Engineer: A leucine on a strand of the target sits amid the heavy-chain loops of an antibody Fv. The target is TrmO, a tRNA (N6-threonylcarbamoyladenosine(37)-N6)-methyltransferase from Alphaproteobacteria.

The target sequence is MAHPDDPLRPGELRLSPDPGSRNDATLAFIGRIRSAWSPEDCPKNIAEARARATPARLEIDAPYRPALTGLAPGDALILLYWTGRARRDLAIQSPRHKPAPTGTFALRSPARPNPIALGVVRLLSVDQATGLLGIDATDAFDGTPLLDIKPFLPGVDIPPG

The starting design is VH: EVQLVESGGGLVQPGGSLRLSCAASGYTLKSNPANWVRQAPGKGLEWVGRIILRIDMIQYSGKFKGRFTISADTSKNTAYLQMNSLRAEDTAVYYCARGNLDLGFSLDVWGQGTLVTVSS VL: DIQMTQSPSSLSASVGDRVTITCRSSQSLLSVNGKNLLEWYQQKPGKAPKLLIYKASTLQSGVPSRFSGSGSGTDFTLTISSLQPEDFATYYCFQSFSSPNTFGQGTKVEIK

Structure prediction before any mutation:
């Protein structure tokens, strides 16, 4: 895991001031992702997670459970979640699996100015009273804070052409 | 060919127990939920519950809470309905049905049903 | 729990007639993806139910085109445009929106 105190790799470019020190806005976590994953045992991406077919769930905190109204099994959802354990101060990274330095916005790395991850999932069950949602897969570690849920709308979310 | 075959029905005394089986072929139970639906003689259809193996979740109609248990054995591709403390009003044909994720969880494949008669 | 109310409980009609059956849910069945999670099943005596229509208006493969479904939210209709002798059956609506899933009480269609 890349840490703010780690030395730069060749070709990396540090942001100054560190975006993690700014207070442009605040967030409220609405719940968490539950998965079988840990740093020691995780899939590379959500496609691999689906292939493993292990149970994945969302736990929604009580104040936000009314906001689940209208969700139904079979819906496609966009999840936004917080991967805030990684450093936030690299504009250019040198990932071990890449041959050359790469801009952070050309990567899906959790190391980014705002560590917001995005996953598109299929909803398999809804229990609004307990805030427990079954989803088809996740690549997130167990306990990852959840920021937001939106419907995935193919006519809106898939660019034309 | 996708098929579901129920078995384990029969005559049982009030207070007794039965376990129904639903053997699936042509697909895996992990890929789509297995549902139980019953129909008392001359009556309408009644949803009992389902198992969603993909997420290790079981859901029940509240009417059967505590008396009926749904389970599955993935190595046999078979779902089960364990019925305890049976009453005369549990007399029905019991169907299993596949909930198809691609069709909005619609019940697109049904077994032939197995009759459970609860009578002294 | 979502209650599903069908009307009528039974009807008799002649071959060739247009038949309509209504189903009302106690809550909206319209999902955030714009799908109405309402299904219609046909059951002939002594047989398992058969899926006719899912997502309120989509005809299941192999179902004759004389069957159609319409409606949104809480009010839904199954229509048989020209009743055939093989359409003698009981018809059920079913909501797959919320657990516990629930059937309507059924509508028996008799051909006379």
């Amino acid at each position: 895991m890349a840490h703010p105190d780690d030395p730069l790799r060749p070709g990396e470019l540090r942001l100054s001031p560190d975006p993690g020190s700014r207070n442009d806005a605040t967030l409220a976590f609405i719940g968490r992702i539950r998965s079988a994953w840990s740093p020691e045992d995780c899939p590379k991406n959500i496609a691999e997670a689906r292939a493993r077919a292990t149970p994945a769930r969302l736990e929604i905190d009580a104040p936000y459970r009314p906001a689940l109204t209208g969700l139904a099994p079979g819906d496609a959802l966009i999840l936004l979640y917080w991967t805030g354990r990684a450093r936030r101060d690299l504009a250019i990274q040198s990932p071990r699996h890449k041959p050359a330095p790469t801009g952070t916005f050309a990567l899906r790395s959790p190391a980014r100015p705002n560590p917001i991850a995005l996953g598109v999932v299929r909803l398999l069950s809804v229990d609004q009273a307990t805030g427990l949602l079954g989803i088809d897969a996740t690549d997130a570690f167990d306990g990852t804070p959840l920021l937001d849920i939106k419907p995935f709308l193919p006519g809106v979310d898939i660019p034309p052409g | 060919e996708v098929q579901l075959v129920e078995s384990g029905g029969g005559l049982v005394q009030p207070g007794g127990s039965l376990r129904l089986s639903c053997a699936a072929s042509g697909y895996t139970l992990k890929s789509n939920p297995a549902n139980w639906v019953r129909q008392a003689p001359g009556k309408g259809l009644e949803w009992v519950g389902r198992i969603i193996l993909r997420i290790d979740m079981i859901q029940y109609s509240g009417k059967f809470k505590g008396r009926f248990t749904i389970s599955a054995d993935t190595s046999k591709n078979t779902a089960y309905l364990q019925m305890n403390s049976l009453r005369a009003e549990d007399t029905a044909v019991y169907y299993c049905a596949r909930g198809n994720l691609d069709l909005g969880f619609s019940l697109d494949v049904w077994g032939q049903g197995t009759l459970v008669t609860v009578s002294s | 729990d979502i209650q599903m109310t069908q009307s009528p409980s039974s009807l008799s009609a002649s071959v060739g007639d247009r038949v309509t059956i209504t189903c009302r849910s106690s809550q909206s069945l319209l999902s955030v993806n714009g799908k109405n999670l309402l299904e219609w099943y046909q059951q002939k005596p002594g047989k398992a139910p058969k899926l006719l229509i899912y997502k309120a208006s989509t005809l299941q493969s192999g179902v004759p085109s004389r069957f159609s479904g319409s409606g949104s939210g809480t009010d839904f209709t199954l229509t048989i445009s020209s009743l055939q002798p093989e359409d003698f059956a009981t018809y059920y609506c079913f909501q797959s929106f919320s657990s516990p899933n629930t059937f309507g009480q059924g509508t028996k269609v008799e051909i006379k």

Analyst: That is target Leu124. Binder residues carry a VH or VL label, and numbering runs sequentially along each chain. Every structure and outcome here is a computational prediction, and none comes from an assay.

Engineer: Call the best design so far the template, with each mutant built on it. Is complex formation favoured or disfavoured by VH L101W?

Analyst: Neither; predicted binding is about the same. In CDR-H3, both VH Leu101 and the tryptophan rest against target Leu124. Elsewhere, hydrogen bonds from VH Lys30 and VH Asp56 disappear, as does the contact of VL Val32 with target Gly70. The larger ring brings no net benefit, so leucine stays.

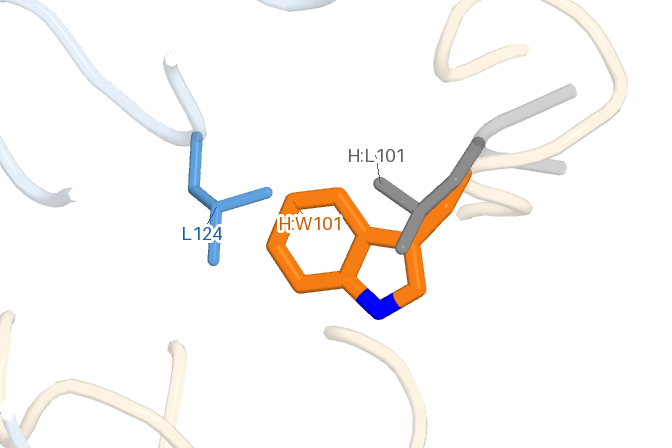
VH L101W beside target Leu124, with the old side chain gray, the new one orange and the target blue. The close-ups each come from a single predicted structure, whose polar contacts are dashed; the text goes by what most predictions agree on, which may be fewer bonds.

Engineer: Does VH R54E weaken or strengthen binding?

Analyst: It greatly weakens predicted binding. VH Arg54, in CDR-H2, lies against target Leu124 and Asp136 and hydrogen-bonds to the Asp136 backbone. The mutant has no reliable bound structure, but I infer that glutamate gives up that bond and brings a negative charge near the aspartate.

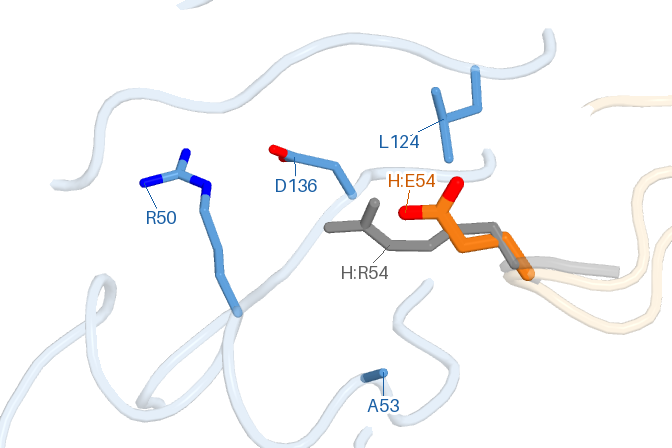
VH R54E with target Arg50, Ala53, Leu124 and Asp136.

Engineer: Were the binder to carry VL S31K, how would it fare?

Analyst: Likely far worse than the template. VL Ser31, in CDR-L1, hydrogen-bonds to target Asp75. Lysine might seem a natural partner for an acid, yet this mutant cannot be placed with confidence. Perhaps the space suits a short hydroxyl group and cannot hold a long side chain.

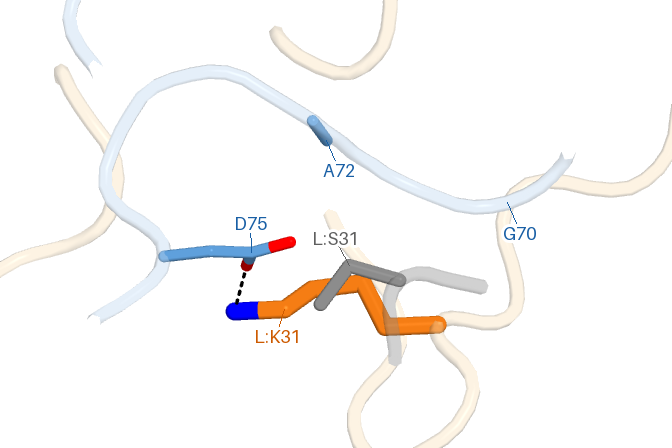
VL S31K with target Gly70, Ala72 and Asp75.

Engineer: Does the VH R54Y mutant show enhanced affinity over the template?

Analyst: No, predicted affinity is sharply diminished. No dependable binding arrangement emerges, so the new contacts are unknown. A rigid aromatic ring may be unable to copy the way arginine lies along target Leu124 while bonding to the Asp136 backbone.

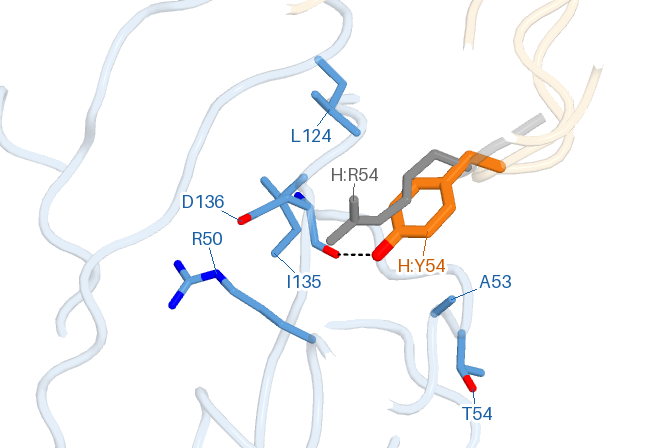
VH R54Y with target residues including Ala53, Leu124 and Asp136.

Engineer: In which direction, if any, does VL N33L move binding?

Analyst: Steeply downward, by prediction. VL Asn33, in CDR-L1, sits against target Asp75 and hydrogen-bonds to the backbone of target Ala76. Leucine is similar in size, but its side chain cannot make that bond. This is a plausible cause, though the mutant's placement is too uncertain to confirm it.

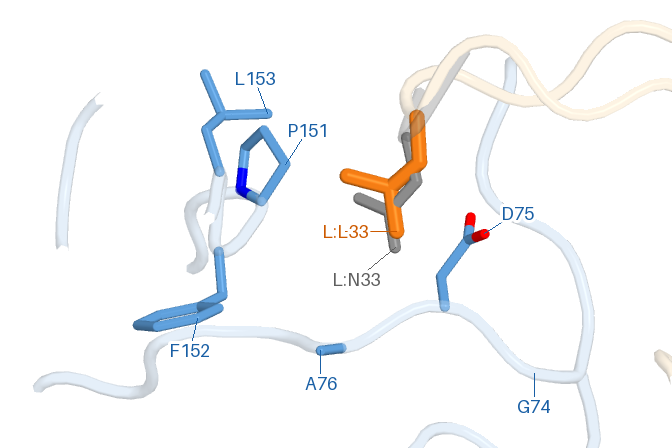
VL N33L with target residues including Asp75, Ala76 and Phe152.

Engineer: Is complex formation favoured or disfavoured by VH F105D?

Analyst: Favoured in the predictions, and this mutant becomes the template. VH Phe105, in CDR-H3, covers target Pro73, Gly74 and Leu124, whereas aspartate only grazes Pro73. However, VH Leu101 now reaches target Pro73 and Gly74, and VH Gln59 bonds to the backbone of target Val126. Hydrogen bonds from VH Lys30 and VH Ile55 are lost, along with the contact between VL Val32 and target Gly70. Removing the ring may let the neighbouring residues settle better.

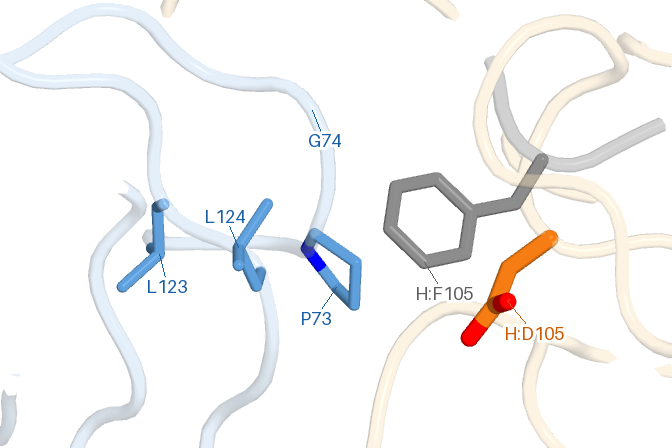
VH F105D with target Pro73, Gly74, Leu123 and Leu124.

Engineer: On this template, does VH R54Y weaken or strengthen binding?

Analyst: It weakens computed binding. Tyrosine keeps arginine's contact with target Leu124 but exchanges target Asp136 for Pro55. The loop's other contacts shift too: VH Ile55 regains its backbone bond to target Arg57 but leaves Leu124, and VH Met57 trades target Arg57 for Asp127. Arginine's reach toward Asp136 appears to matter on both templates.

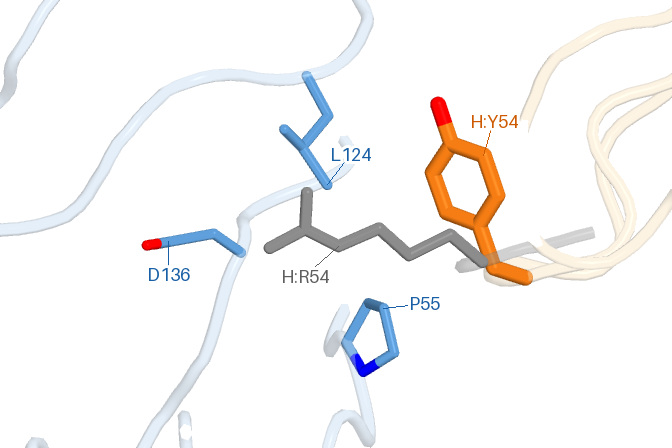
VH R54Y with target Pro55, Leu124 and Asp136.

Engineer: How would a binder carrying VL N33Q fare?

Analyst: Likely on par with the template, which keeps asparagine. Both amides touch target Asp75 and hydrogen-bond to the backbones of target Ala76 and Phe152. Glutamine adds packing against Ala76, and VH Leu101 meets target Arg122, without evident gain. Set beside the leucine mutant, this suggests that the amide matters more than its exact reach.

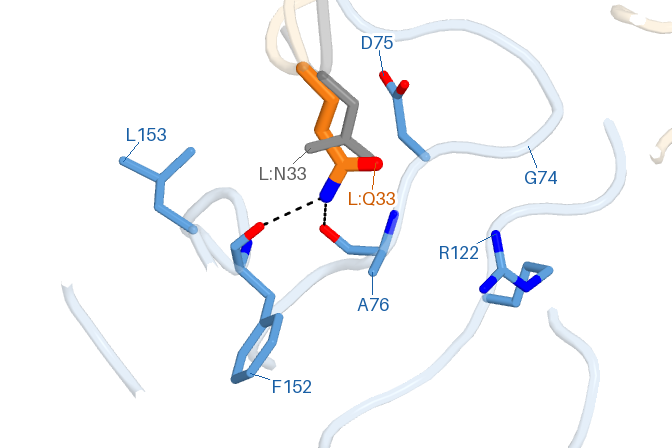
VL N33Q with target residues including Asp75, Ala76, Arg122 and Phe152.

Engineer: Does the VH L53M mutant show enhanced affinity?

Analyst: No, expected affinity is comparable, and leucine stays. Neither side chain makes lasting contact with the target from this CDR-H2 position, so exchanging one hydrophobic residue for another probably changes little at the interface.

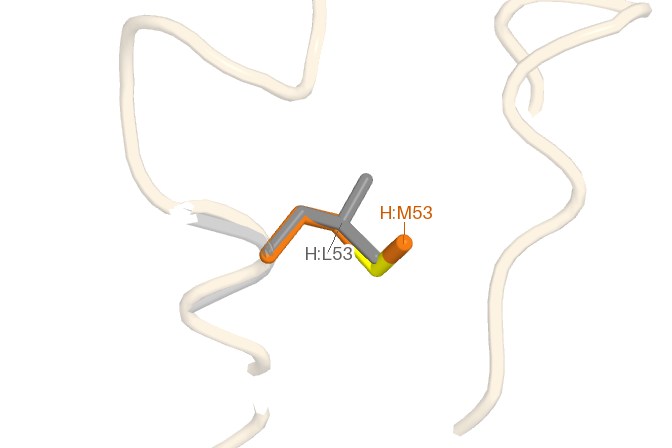
VH L53M, with no target residue near enough to be drawn.

Engineer: Which way does binding move with VH D56E?

Analyst: There is no predicted change in either direction. Both acids lean on target Pro55 from CDR-H2. The backbone hydrogen bond from VH Asp56 to target Arg57 is absent with glutamate, apparently at little cost. The template keeps aspartate.

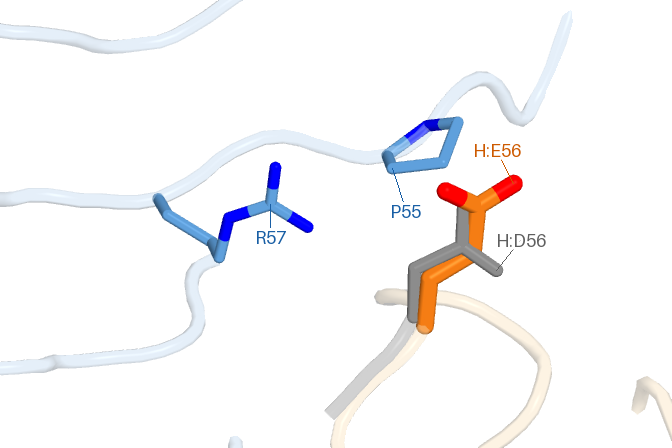
VH D56E with target Pro55 and Arg57.

Engineer: Does VL S99I favour or disfavour complex formation?

Analyst: It favours the modelled complex and joins VH F105D in the template. VL Ser99, in CDR-L3, only brushes target Val126, while isoleucine packs against target Asp127. VH Gln59 also switches its hydrogen bond from the Val126 backbone to target Ser125. The larger side chain probably fills space that serine leaves open.

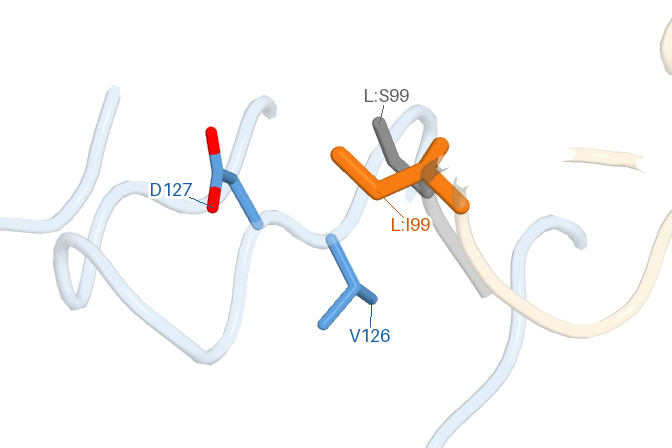
VL S99I with target Val126 and Asp127.

Engineer: Does VH G99Y weaken or strengthen binding?

Analyst: It is predicted to weaken it. Neither glycine nor tyrosine steadily touches the target from this CDR-H3 position, so the effect looks indirect. VH Leu101 loses target Pro73, and VH Met57 and VH Gln59 lose target Ser125, although new hydrogen bonds form to the backbones of target Gly74 and Val126. The loop may need glycine's small size or flexibility.

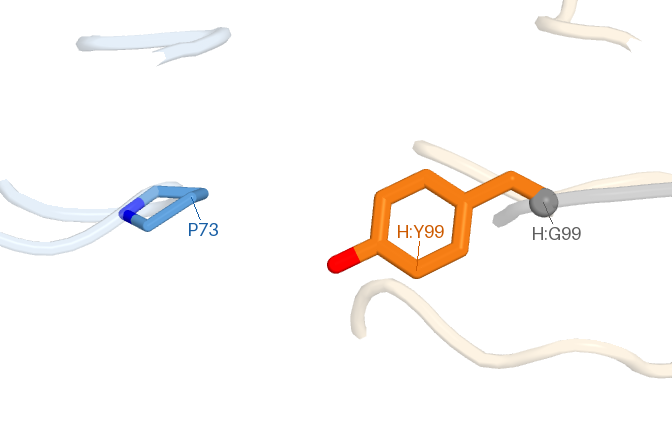
VH G99Y with target Pro73.

Engineer: Were the binder to carry VH I55P, how would it compare?

Analyst: Likely far worse than the template. Here VH Ile55, in CDR-H2, nestles against target Leu124 and Gly134 and again has a backbone hydrogen bond to target Arg57. Proline touches target Pro55, Ala56, Arg57 and Gly134, but loses that bond and Leu124. VH Arg54, VH Asp56 and VH Met57 also shed contacts, suggesting that proline's constrained backbone distorts the loop.

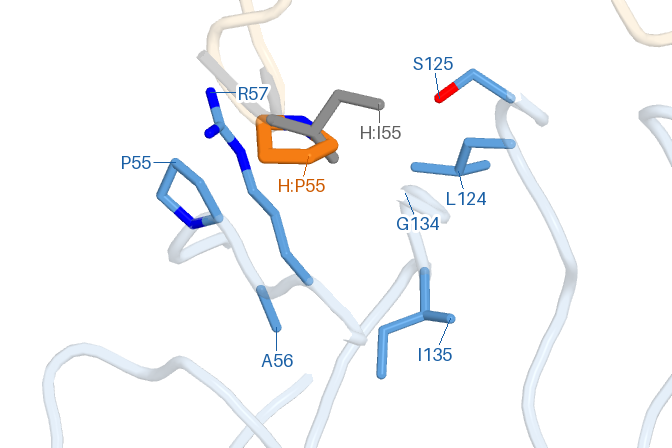
VH I55P with target residues including Pro55, Arg57, Leu124 and Gly134.

Engineer: Does the VH I55V mutant show enhanced affinity?

Analyst: Yes, predicted affinity is enhanced, and the replacement enters the template. Valine keeps target Leu124 and Gly134 while dropping the backbone bond to target Arg57, so losing that bond is unlikely to explain proline's result. VH Arg54 gains packing against target Ala53, VH Gln59 returns from target Ser125 to the Val126 backbone, and VL Leu37 leaves target Ala72. A slightly smaller hydrophobic group may seat the loop better.

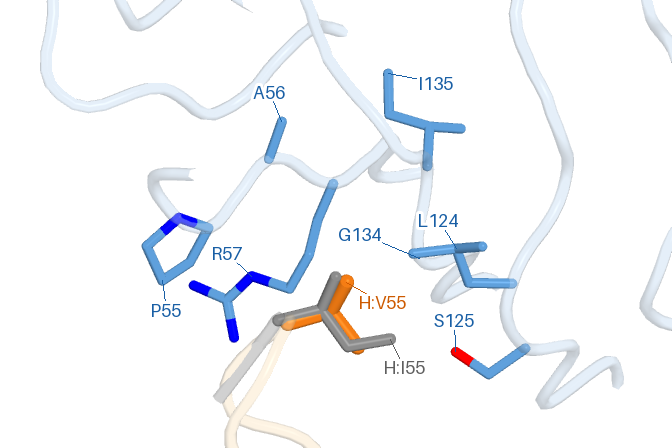
VH I55V with target residues including Arg57, Leu124 and Gly134.

Engineer: What is the direction of any change with VH D56R?

Analyst: None is predicted, so aspartate remains. Arginine rests on target Pro55 just as aspartate does. With glutamate also tolerated, charge seems to matter little at this position.

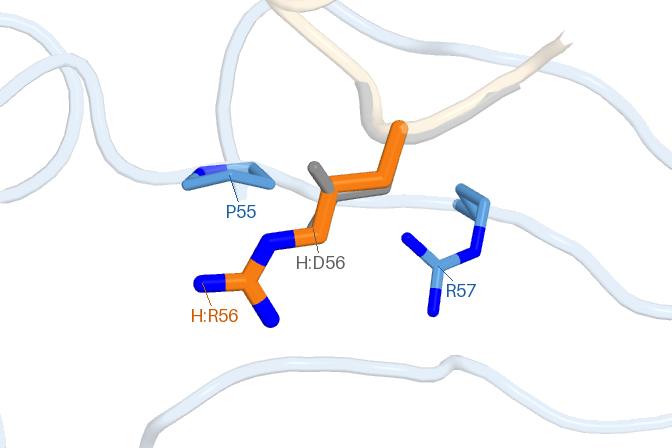
VH D56R with target Pro55 and Arg57.

Engineer: Is complex formation favoured or disfavoured by VH M57W?

Analyst: Strongly disfavoured, as computed. VH Met57, in CDR-H2, fits among target Arg57, Ser125 and Leu132. Tryptophan keeps Leu132 but otherwise shifts to target Asp127, Leu133 and Gly134. The broad ring probably cannot follow the contour that flexible methionine does.

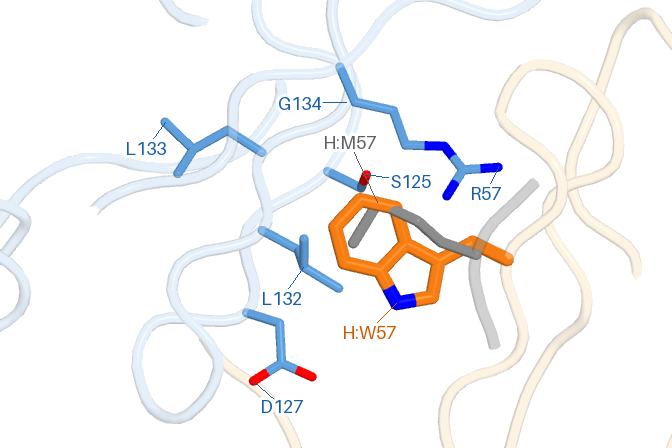
VH M57W with target Arg57, Ser125, Asp127, Leu132, Leu133 and Gly134.

Engineer: Does VH V55T weaken or strengthen binding?

Analyst: It weakens modelled binding. Threonine keeps valine's contacts with target Leu124 and Gly134 and adds hydrogen bonds to target Arg57 and Ser125. Next door, however, VH Arg54 loses its packing against target Ala53 and Asp136 and its bond to the Asp136 backbone. The new polar contacts may draw the loop away from a better position.

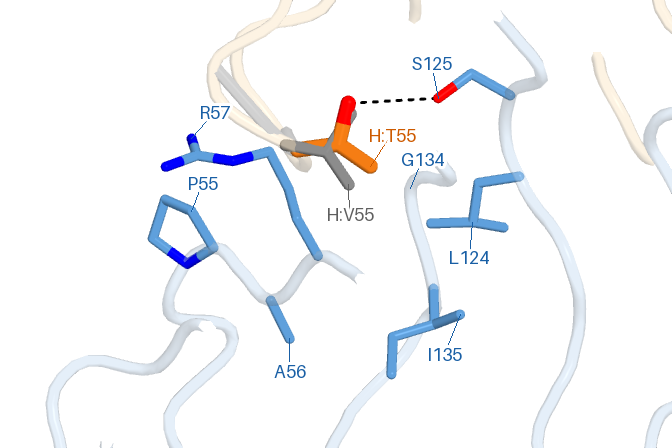
VH V55T with target residues including Arg57, Leu124, Ser125 and Gly134.

Engineer: Which design comes out best overall?

Analyst: The one carrying VH F105D, VL S99I and VH I55V. It is predicted to bind far better than the starting design, and its interface is modelled with confidence.

Its sequence is VH: EVQLVESGGGLVQPGGSLRLSCAASGYTLKSNPANWVRQAPGKGLEWVGRIILRVDMIQYSGKFKGRFTISADTSKNTAYLQMNSLRAEDTAVYYCARGNLDLGDSLDVWGQGTLVTVSS VL: DIQMTQSPSSLSASVGDRVTITCRSSQSLLSVNGKNLLEWYQQKPGKAPKLLIYKASTLQSGVPSRFSGSGSGTDFTLTISSLQPEDFATYYCFQSFSIPNTFGQGTKVEIK

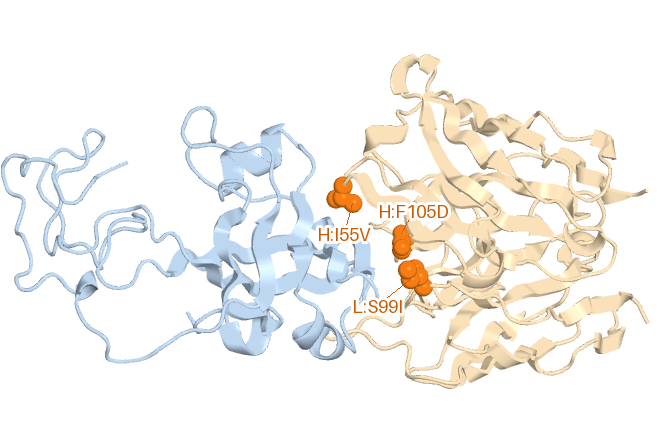
The whole final complex, with the target pale blue, the binder pale orange and the side chains that differ from the start as orange spheres.

Engineer: What does this target want from a binder?

Analyst: Around target Leu124, the predictions favour arginine at VH 54, bonding to the backbones of target Ala53 and Asp136, with compact, nonpolar valine at VH 55 and flexible methionine at VH 57. Leucine suffices at VH 101 to cover target Pro73, Gly74 and Leu124, and aspartate is preferred to phenylalanine at VH 105. Around target Asp75, they favour hydrogen-bonding groups: a short serine at VL 31 and an amide at VL 33. Isoleucine at VL 99 extends the packing to target Asp127.

VH 56 accepts either charge, and VH 53 takes leucine or methionine. The predictions argue against glutamate or tyrosine at VH 54, proline or threonine at VH 55, bulky rings at VH 57 or VH 99, lysine at VL 31 and leucine at VL 33. They favour side chains that fit while leaving their neighbours well placed, even when an alternative offers new hydrogen bonds.